Engineer: A lysine on a strand of our target, a bacterial PD(D/E)XK endonuclease domain-containing protein, sits in a site studded with prolines.

The target is: MPRRMTYTAEGTHQTLKNTAYESMVVSWLMQDGWQVFIPILDNGHQTDILISDGPNFHRIQVKTLEPGSEEHPITNRWQDSHVNVVVAFARNSNWGYVMPAFSEPKRALNSPGHIKFDQTKNDFLRAFHLLD

The starting minibinder, 93 residues long, is: SEELEKLEKLRDQLRELLKKFSDDYTVSLDGDIIYTYLKMGNYEFLIPVDLKEGVRVTTLLNPFYDEEIAKEEVTVPIEEGYEQVKKSVEKYQ

Computed backbone of the complex, before any changes:
């Protein structure tokens, strides 16, 4: 069994956990049949994942939050970008929300038009398809 | 349709209402939902309007930086939405 012999700094560990959520979305969308692209550099476009079905492209931003409730606000950090879809993971729970990259400064996570999912492949894909 | 016309009218009414309280507001109709945001001092109001779910007014207290504390939330039928938004915002004016 591999054992880590070095200690990971707390801030670095948090960054690794946030990156893991992006990897989960990549894996789930690949299993759904999407072409999945990862920008080597963000370059200020706010896109974590790019997916395509051939003719169309969709830009996805993945956010990680520690919400106290589903009414927790989510702040628009993608203004003036071309992001299409936002996927929010609740780090301290087992759920998330898929939503359009809205133009308001803030919305509640559970706003109408936002789709809740359990952090599993099948439920994420269900929610993602309902948005599309 | 009659439903969309009703929403477009309410969107315009809400826009005229909110601009009286603050310059920091957004009212947009996207699909069949009006998404409304207002910032007034340390208070923020998130107000989605849905024909099916009615009008929900969530009031947040944001005293410093990005720390939002939910103060209250109320949901009313579409027909009561305008007056409820007015009442909820005036409470913290």
């Amino acid at each position: 069994m591999p054992r880590r012999m070095t200690y990971t700094a707390e801030g670095t560990h948090q960054t690794l956990k946030n990156t893991a959520y992006e990897s989960m979305v990549v894996s789930w969308l690949m299993q759904d049949g999407w072409q999945v692209f990862i920008p080597i550099l963000d370059n200020g476009h706010q896109t974590d994942i790019l997916i395509s079905d051939g003719p169309n492209f969709h830009r996805i931003q993945v956010k990680t939050l520690e919400p106290g409730s589903e009414e927790h606000p989510i702040t628009n950090r993608w203004q003036d970008s071309h992001v299409n879809v936002v996927v929010a993971f609740a780090r301290n729970s087992n759920w998330g929300y898929v939503m359009p990259a809205f133009s308001e400064p803030k919305r509640a996570l559970n706003s109408p038009g936002h789709i809740k999912f359990d952090q599993t492949k099948n439920d994420f894909l269900r929610a993602f398809h309902l948005l599309d | 349709s009659e439903e969309l016309e009703k929403l477009e009218k309410l969107r315009d009414q809400l826009r005229e209402l909110l601009k009286k309280f603050s310059d920091d507001y957004t009212v947009s109709l996207d699909g069949d939902i009006i998404y409304t945001y207002l910032k007034m001092g340390n208070y923020e109001f998130l107000i989605p309007v849905d024909l099916k779910e009615g009008v929900r007014v969530t009031t947040l207290l944001n005293p410093f930086y990005d720390e939002e504390i939910a103060k209250e939330e109320v949901t009313v039928p579409i027909e009561e939405g305008y007056e409820q938004v007015k009442k909820s915002v005036e409470k913290y004016q």

Analyst: The binder lays a sheet across that site, including the lysine, K106. All structures and effects here are computed, with no experiment to confirm them.

Engineer: Each round mutates the parent, the best binder so far. What does Y35E on strand 2 do?

Analyst: Predicted affinity falls sharply. Y35 rests against target E104 and R107 and hydrogen bonds to the target backbone at P112. The variant has no reliable pose, but glutamate plausibly sacrifices the ring's packing while bringing negative charge near E104.

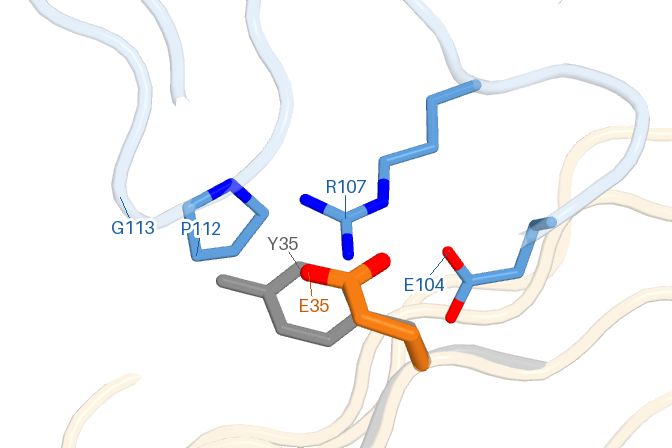
Y35E is overlaid on the parent's pose, with the old side chain gray, the new one orange, and target E104, R107, P112 and G113 blue. Dashes in these pictures mark polar contacts in a single prediction; some don't hold up in repeat predictions, and the text doesn't count them.

Engineer: And Y65P in a loop, with E73V on strand 5?

Analyst: Predicted affinity rises greatly, and this becomes the parent. Binder E73 lies near target E71, so valine may relieve repulsion, though the pair shares the credit. V73 makes no lasting contact here, nor does either residue at 65, and binder T26 loses touch with target E104.

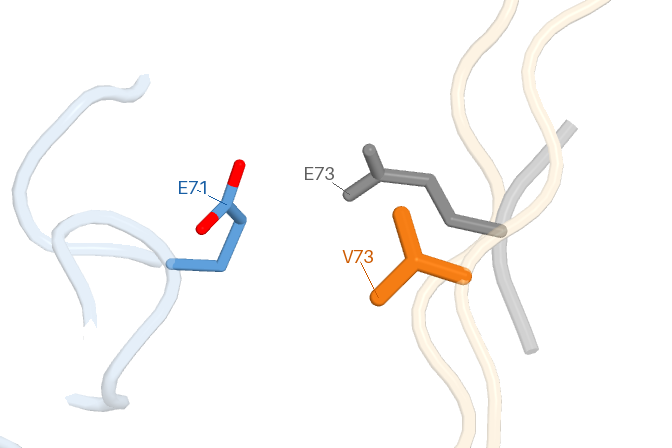
E73V is shown with target E71.

Engineer: What about Y35D with L60A on strand 4?

Analyst: They are predicted to be strongly deleterious. They remove the tyrosine ring and trim a leucine that lies against target P73. The variant cannot be placed confidently, so its contacts are unknown.

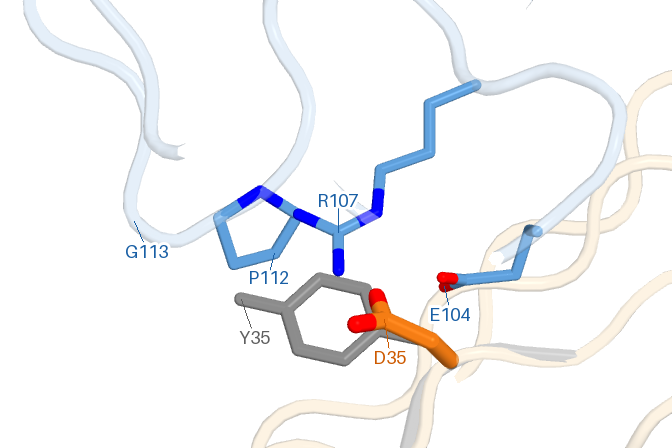
Y35D is overlaid on the parent's pose near target E104, R107 and P112.

Engineer: And Y35D alone?

Analyst: Predicted affinity again falls steeply, with no dependable pose, so this loss does not require L60A. Like glutamate, aspartate is acidic and probably cannot replace tyrosine's broad face or its reach to the target backbone.

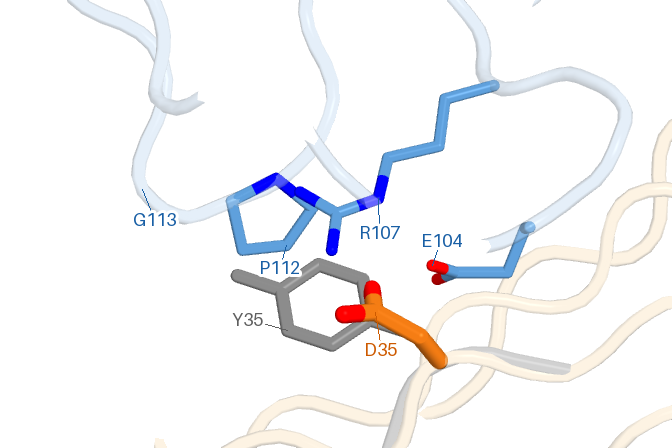
Y35D alone is laid onto the parent's pose beside target E104, R107 and P112.

Engineer: How do L46V and P48M on strand 3 fare?

Analyst: They are predicted to destabilize the complex severely. L46 nestles against target K106, R107 and A108, while P48 meets target P112. The new pose is uncertain; valine may be too short, methionine too bulky, or both.

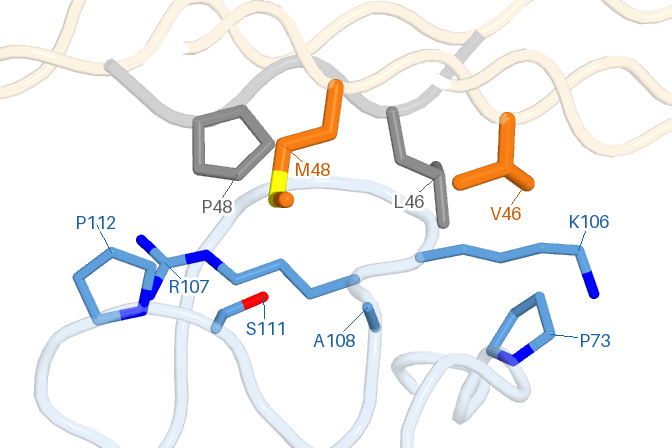
L46V and P48M appear with target K106, R107, A108 and P112.

Engineer: What about D30E on strand 1 with T58I on strand 4?

Analyst: The pair is predicted to be beneficial and is carried forward. Neither old residue touches the target consistently. The longer E30 forms a salt bridge with target R107, despite nearby acidic E104, and I58 leans on target E71. Either contact could account for the gain.

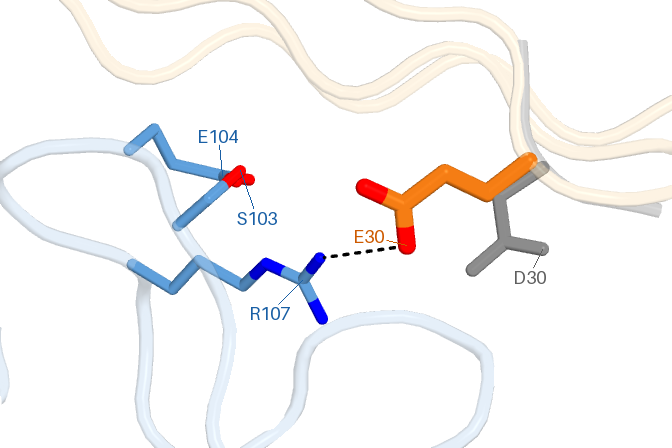
D30E is shown with target S103, E104 and R107.

Engineer: And I33M on strand 2 with D50V on strand 3?

Analyst: Predicted affinity falls a long way. Both positions touch target P112 before and after, so the contacts do not explain the loss.

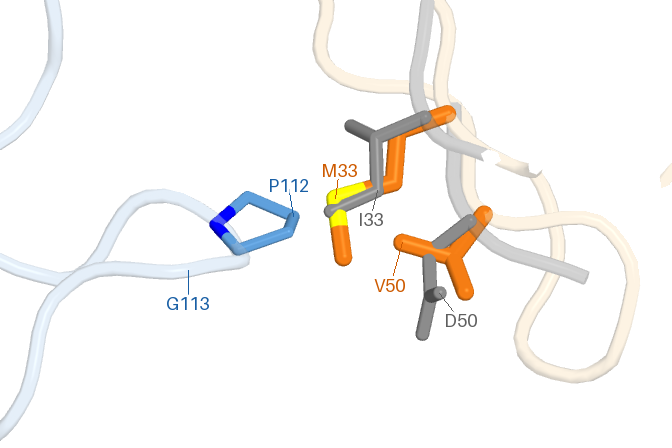
I33M and D50V appear beside target P112 and G113.

Engineer: What does Y35D do in the current parent?

Analyst: It is still predicted to be highly deleterious, and the pose is unresolved. The added contacts at binder positions 30 and 58 apparently cannot compensate for the tyrosine's packing and hydrogen bond.

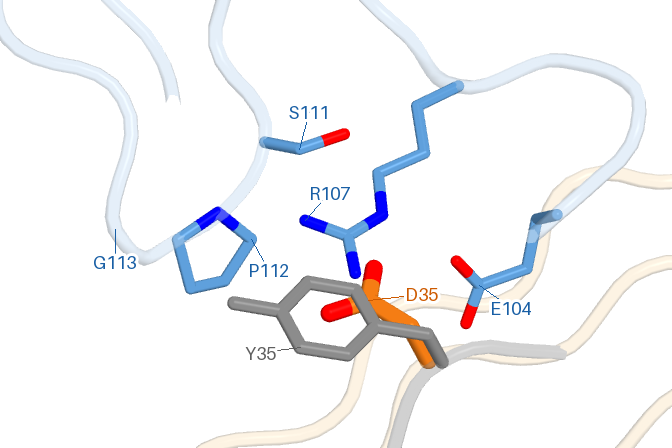
Y35D is shown with target E104, R107, S111 and P112.

Engineer: How about I33L with L60N?

Analyst: Predicted affinity falls heavily. L33 keeps the contact with target P112, but polar N60 only grazes target P73, which leucine covers. Lost nonpolar packing is a plausible cause, though L33 may contribute. A hydrogen bond gained between binder S28 and target E104 does not offset it.

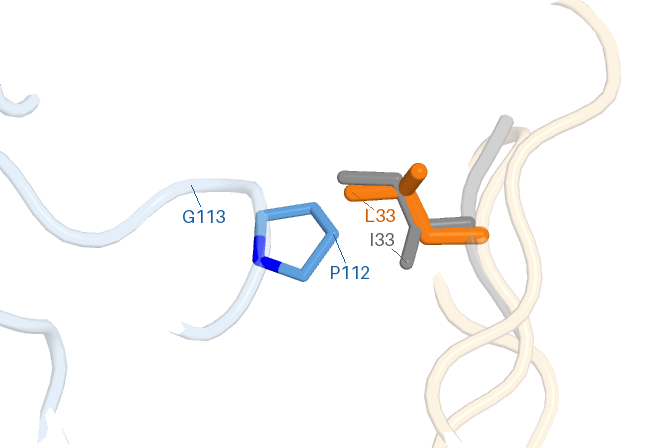
I33L appears with target P112 and G113.

Engineer: And Y37F on strand 2 with L46F?

Analyst: Together they are predicted to destabilize the complex greatly. In the parent, Y37 lies along target P105 and K106, and L46 also meets that lysine. Without a trustworthy new pose, the missing hydroxyl and crowding at 46 both remain possible causes.

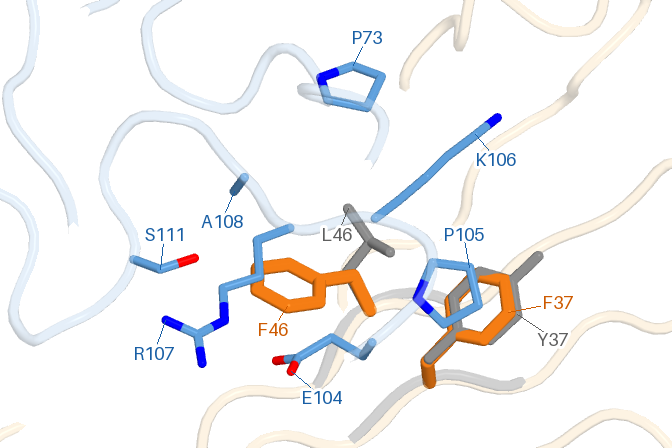
L46F and Y37F are overlaid on the parent's pose near target P105, K106, R107 and A108.

Engineer: What does A70I on strand 5 do?

Analyst: It is predicted to stabilize the complex and joins the parent. Alanine has no persistent contact, whereas isoleucine reaches target E71, probably using the nonpolar stem of that side chain. Binder D66 also gains a salt bridge with target R77.

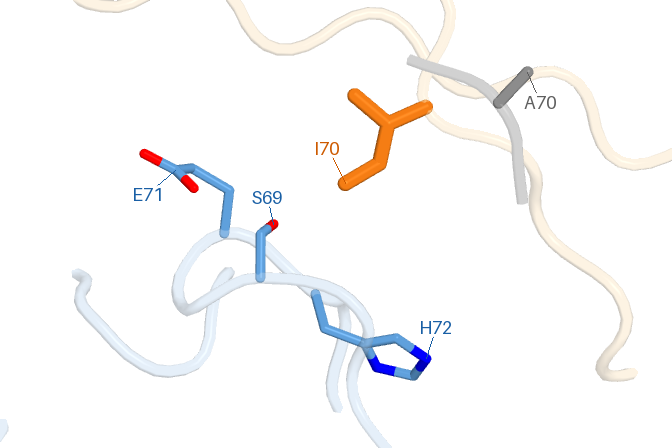
A70I is shown with target S69, E71 and H72.

Engineer: And Y37V?

Analyst: Predicted affinity falls. Valine still touches target P105 but loses K106, suggesting that the ring's reach along the lysine matters. Binder S28 gains a hydrogen bond to target E104 without making up the difference.

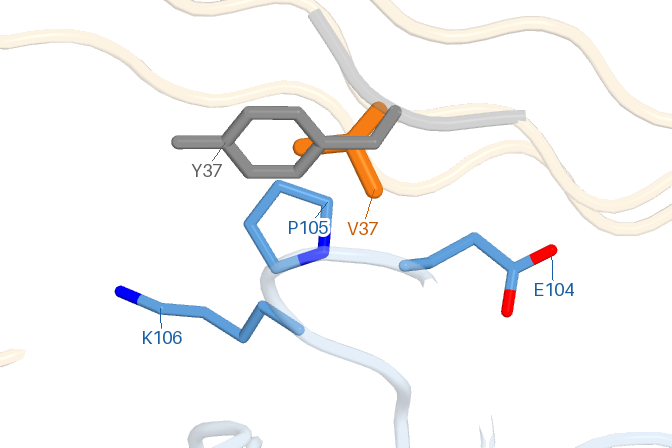
Y37V appears with target E104, P105 and K106.

Engineer: What about L60R with E68F in a loop?

Analyst: They are predicted to be severely deleterious. Both parent residues press against target P73, and E68 forms a salt bridge with target K106. No clear pose emerges, but placing charge by the proline or removing the lysine's partner could each be costly.

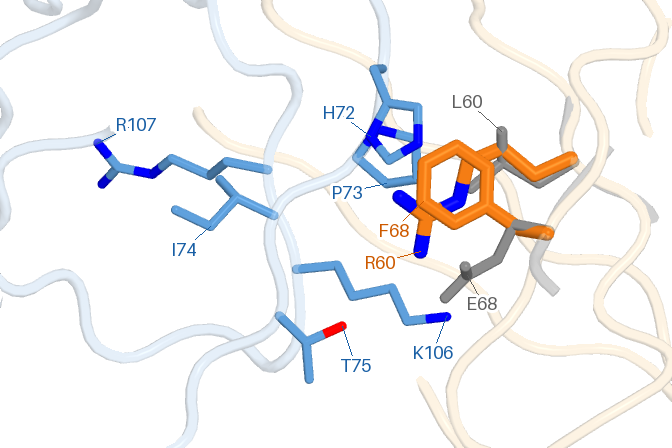
E68F and L60R are laid onto the parent's pose near target P73, T75 and K106.

Engineer: And E44W on strand 3 with D66S in a loop?

Analyst: Predicted affinity falls sharply. E44 lies against target K106 and pairs with its charge, while D66 pairs with target R77. Neither replacement can form a salt bridge, a likely cost, although the variant's placement is uncertain.

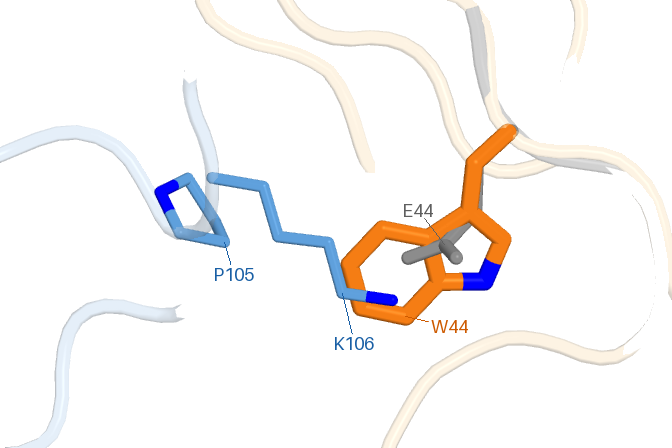
E44W is overlaid on the parent's pose beside target P105 and K106.

Engineer: How does E44N fare with R56K on strand 4?

Analyst: The pair is predicted to destabilize the complex strongly. N44 loses the salt bridge and merely brushes target K106. K56 preserves arginine's bridge to target E71 but loses its hydrogen bonds to target N110, including the backbone. Charge alone may be insufficient at 56, but the effects are not separated.

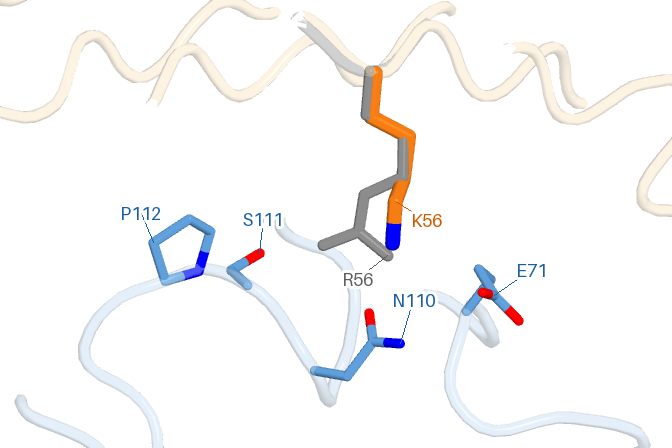
R56K is shown with target E71, N110, S111 and P112.

Engineer: And E44R with R56Q?

Analyst: Predicted affinity falls steeply here too, with no credible pose. Arginine would put positive charge by target K106, and neutral glutamine cannot keep the salt bridge to target E71. Either could be responsible.

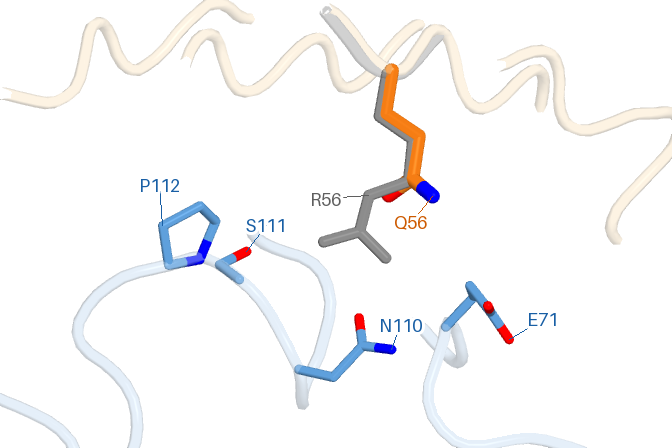
R56Q is laid onto the parent's pose near target E71 and N110.

Engineer: What about I33E with I58T?

Analyst: They are predicted to be deleterious. E33 still meets target P112, while the return to threonine at 58 loses contact with target E71. That loss, or a charge against the proline ring, may explain the result.

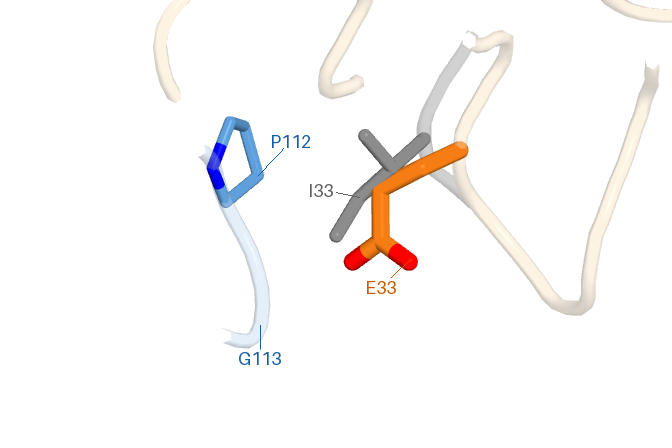
I33E appears beside target P112 and G113.

Engineer: Which design ranks highest overall?

Analyst: The one carrying D30E, T58I, Y65P, A70I and E73V, with a confidently modelled interface and predicted affinity far above the start.

Its sequence is: SEELEKLEKLRDQLRELLKKFSDDYTVSLEGDIIYTYLKMGNYEFLIPVDLKEGVRVITLLNPFPDEEIIKEVVTVPIEEGYEQVKKSVEKYQ

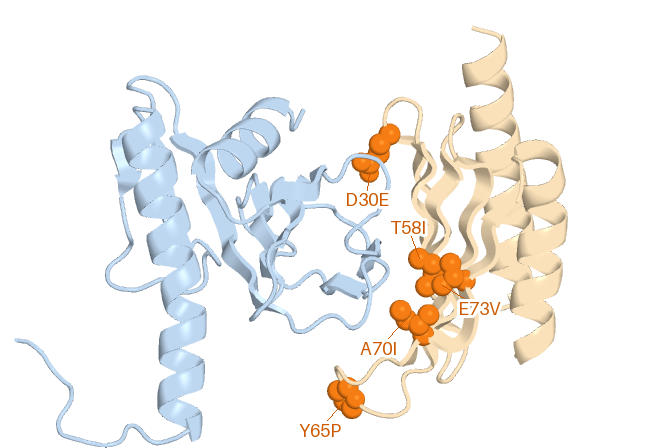
The whole complex shows the target in pale blue and the binder in pale orange, with side chains that differ from the start as orange spheres.

Engineer: So what does this target want from a binder?

Analyst: The predictions favor tyrosines at binder positions 35 and 37, covering target E104 through R107, and isoleucine at 70 against target E71. Single mutations support those choices.

Evidence for the rest comes from pairs. Around target K106, the predictions favor acidic E44 and E68 with nonpolar L46. They favor L60 against target P73, and I33, P48 and D50 around target P112. Near target E71, they prefer nonpolar I58 and V73, plus R56, which also hydrogen bonds to target N110. Binder E30 and D66 supply acidic partners for target R107 and R77.

They argue against acids at binder position 35, shortening 37, making 60 polar or charged, and giving up the salt bridges. Even conservative swaps in the packed positions deserve caution, since a contact can persist while predicted affinity falls.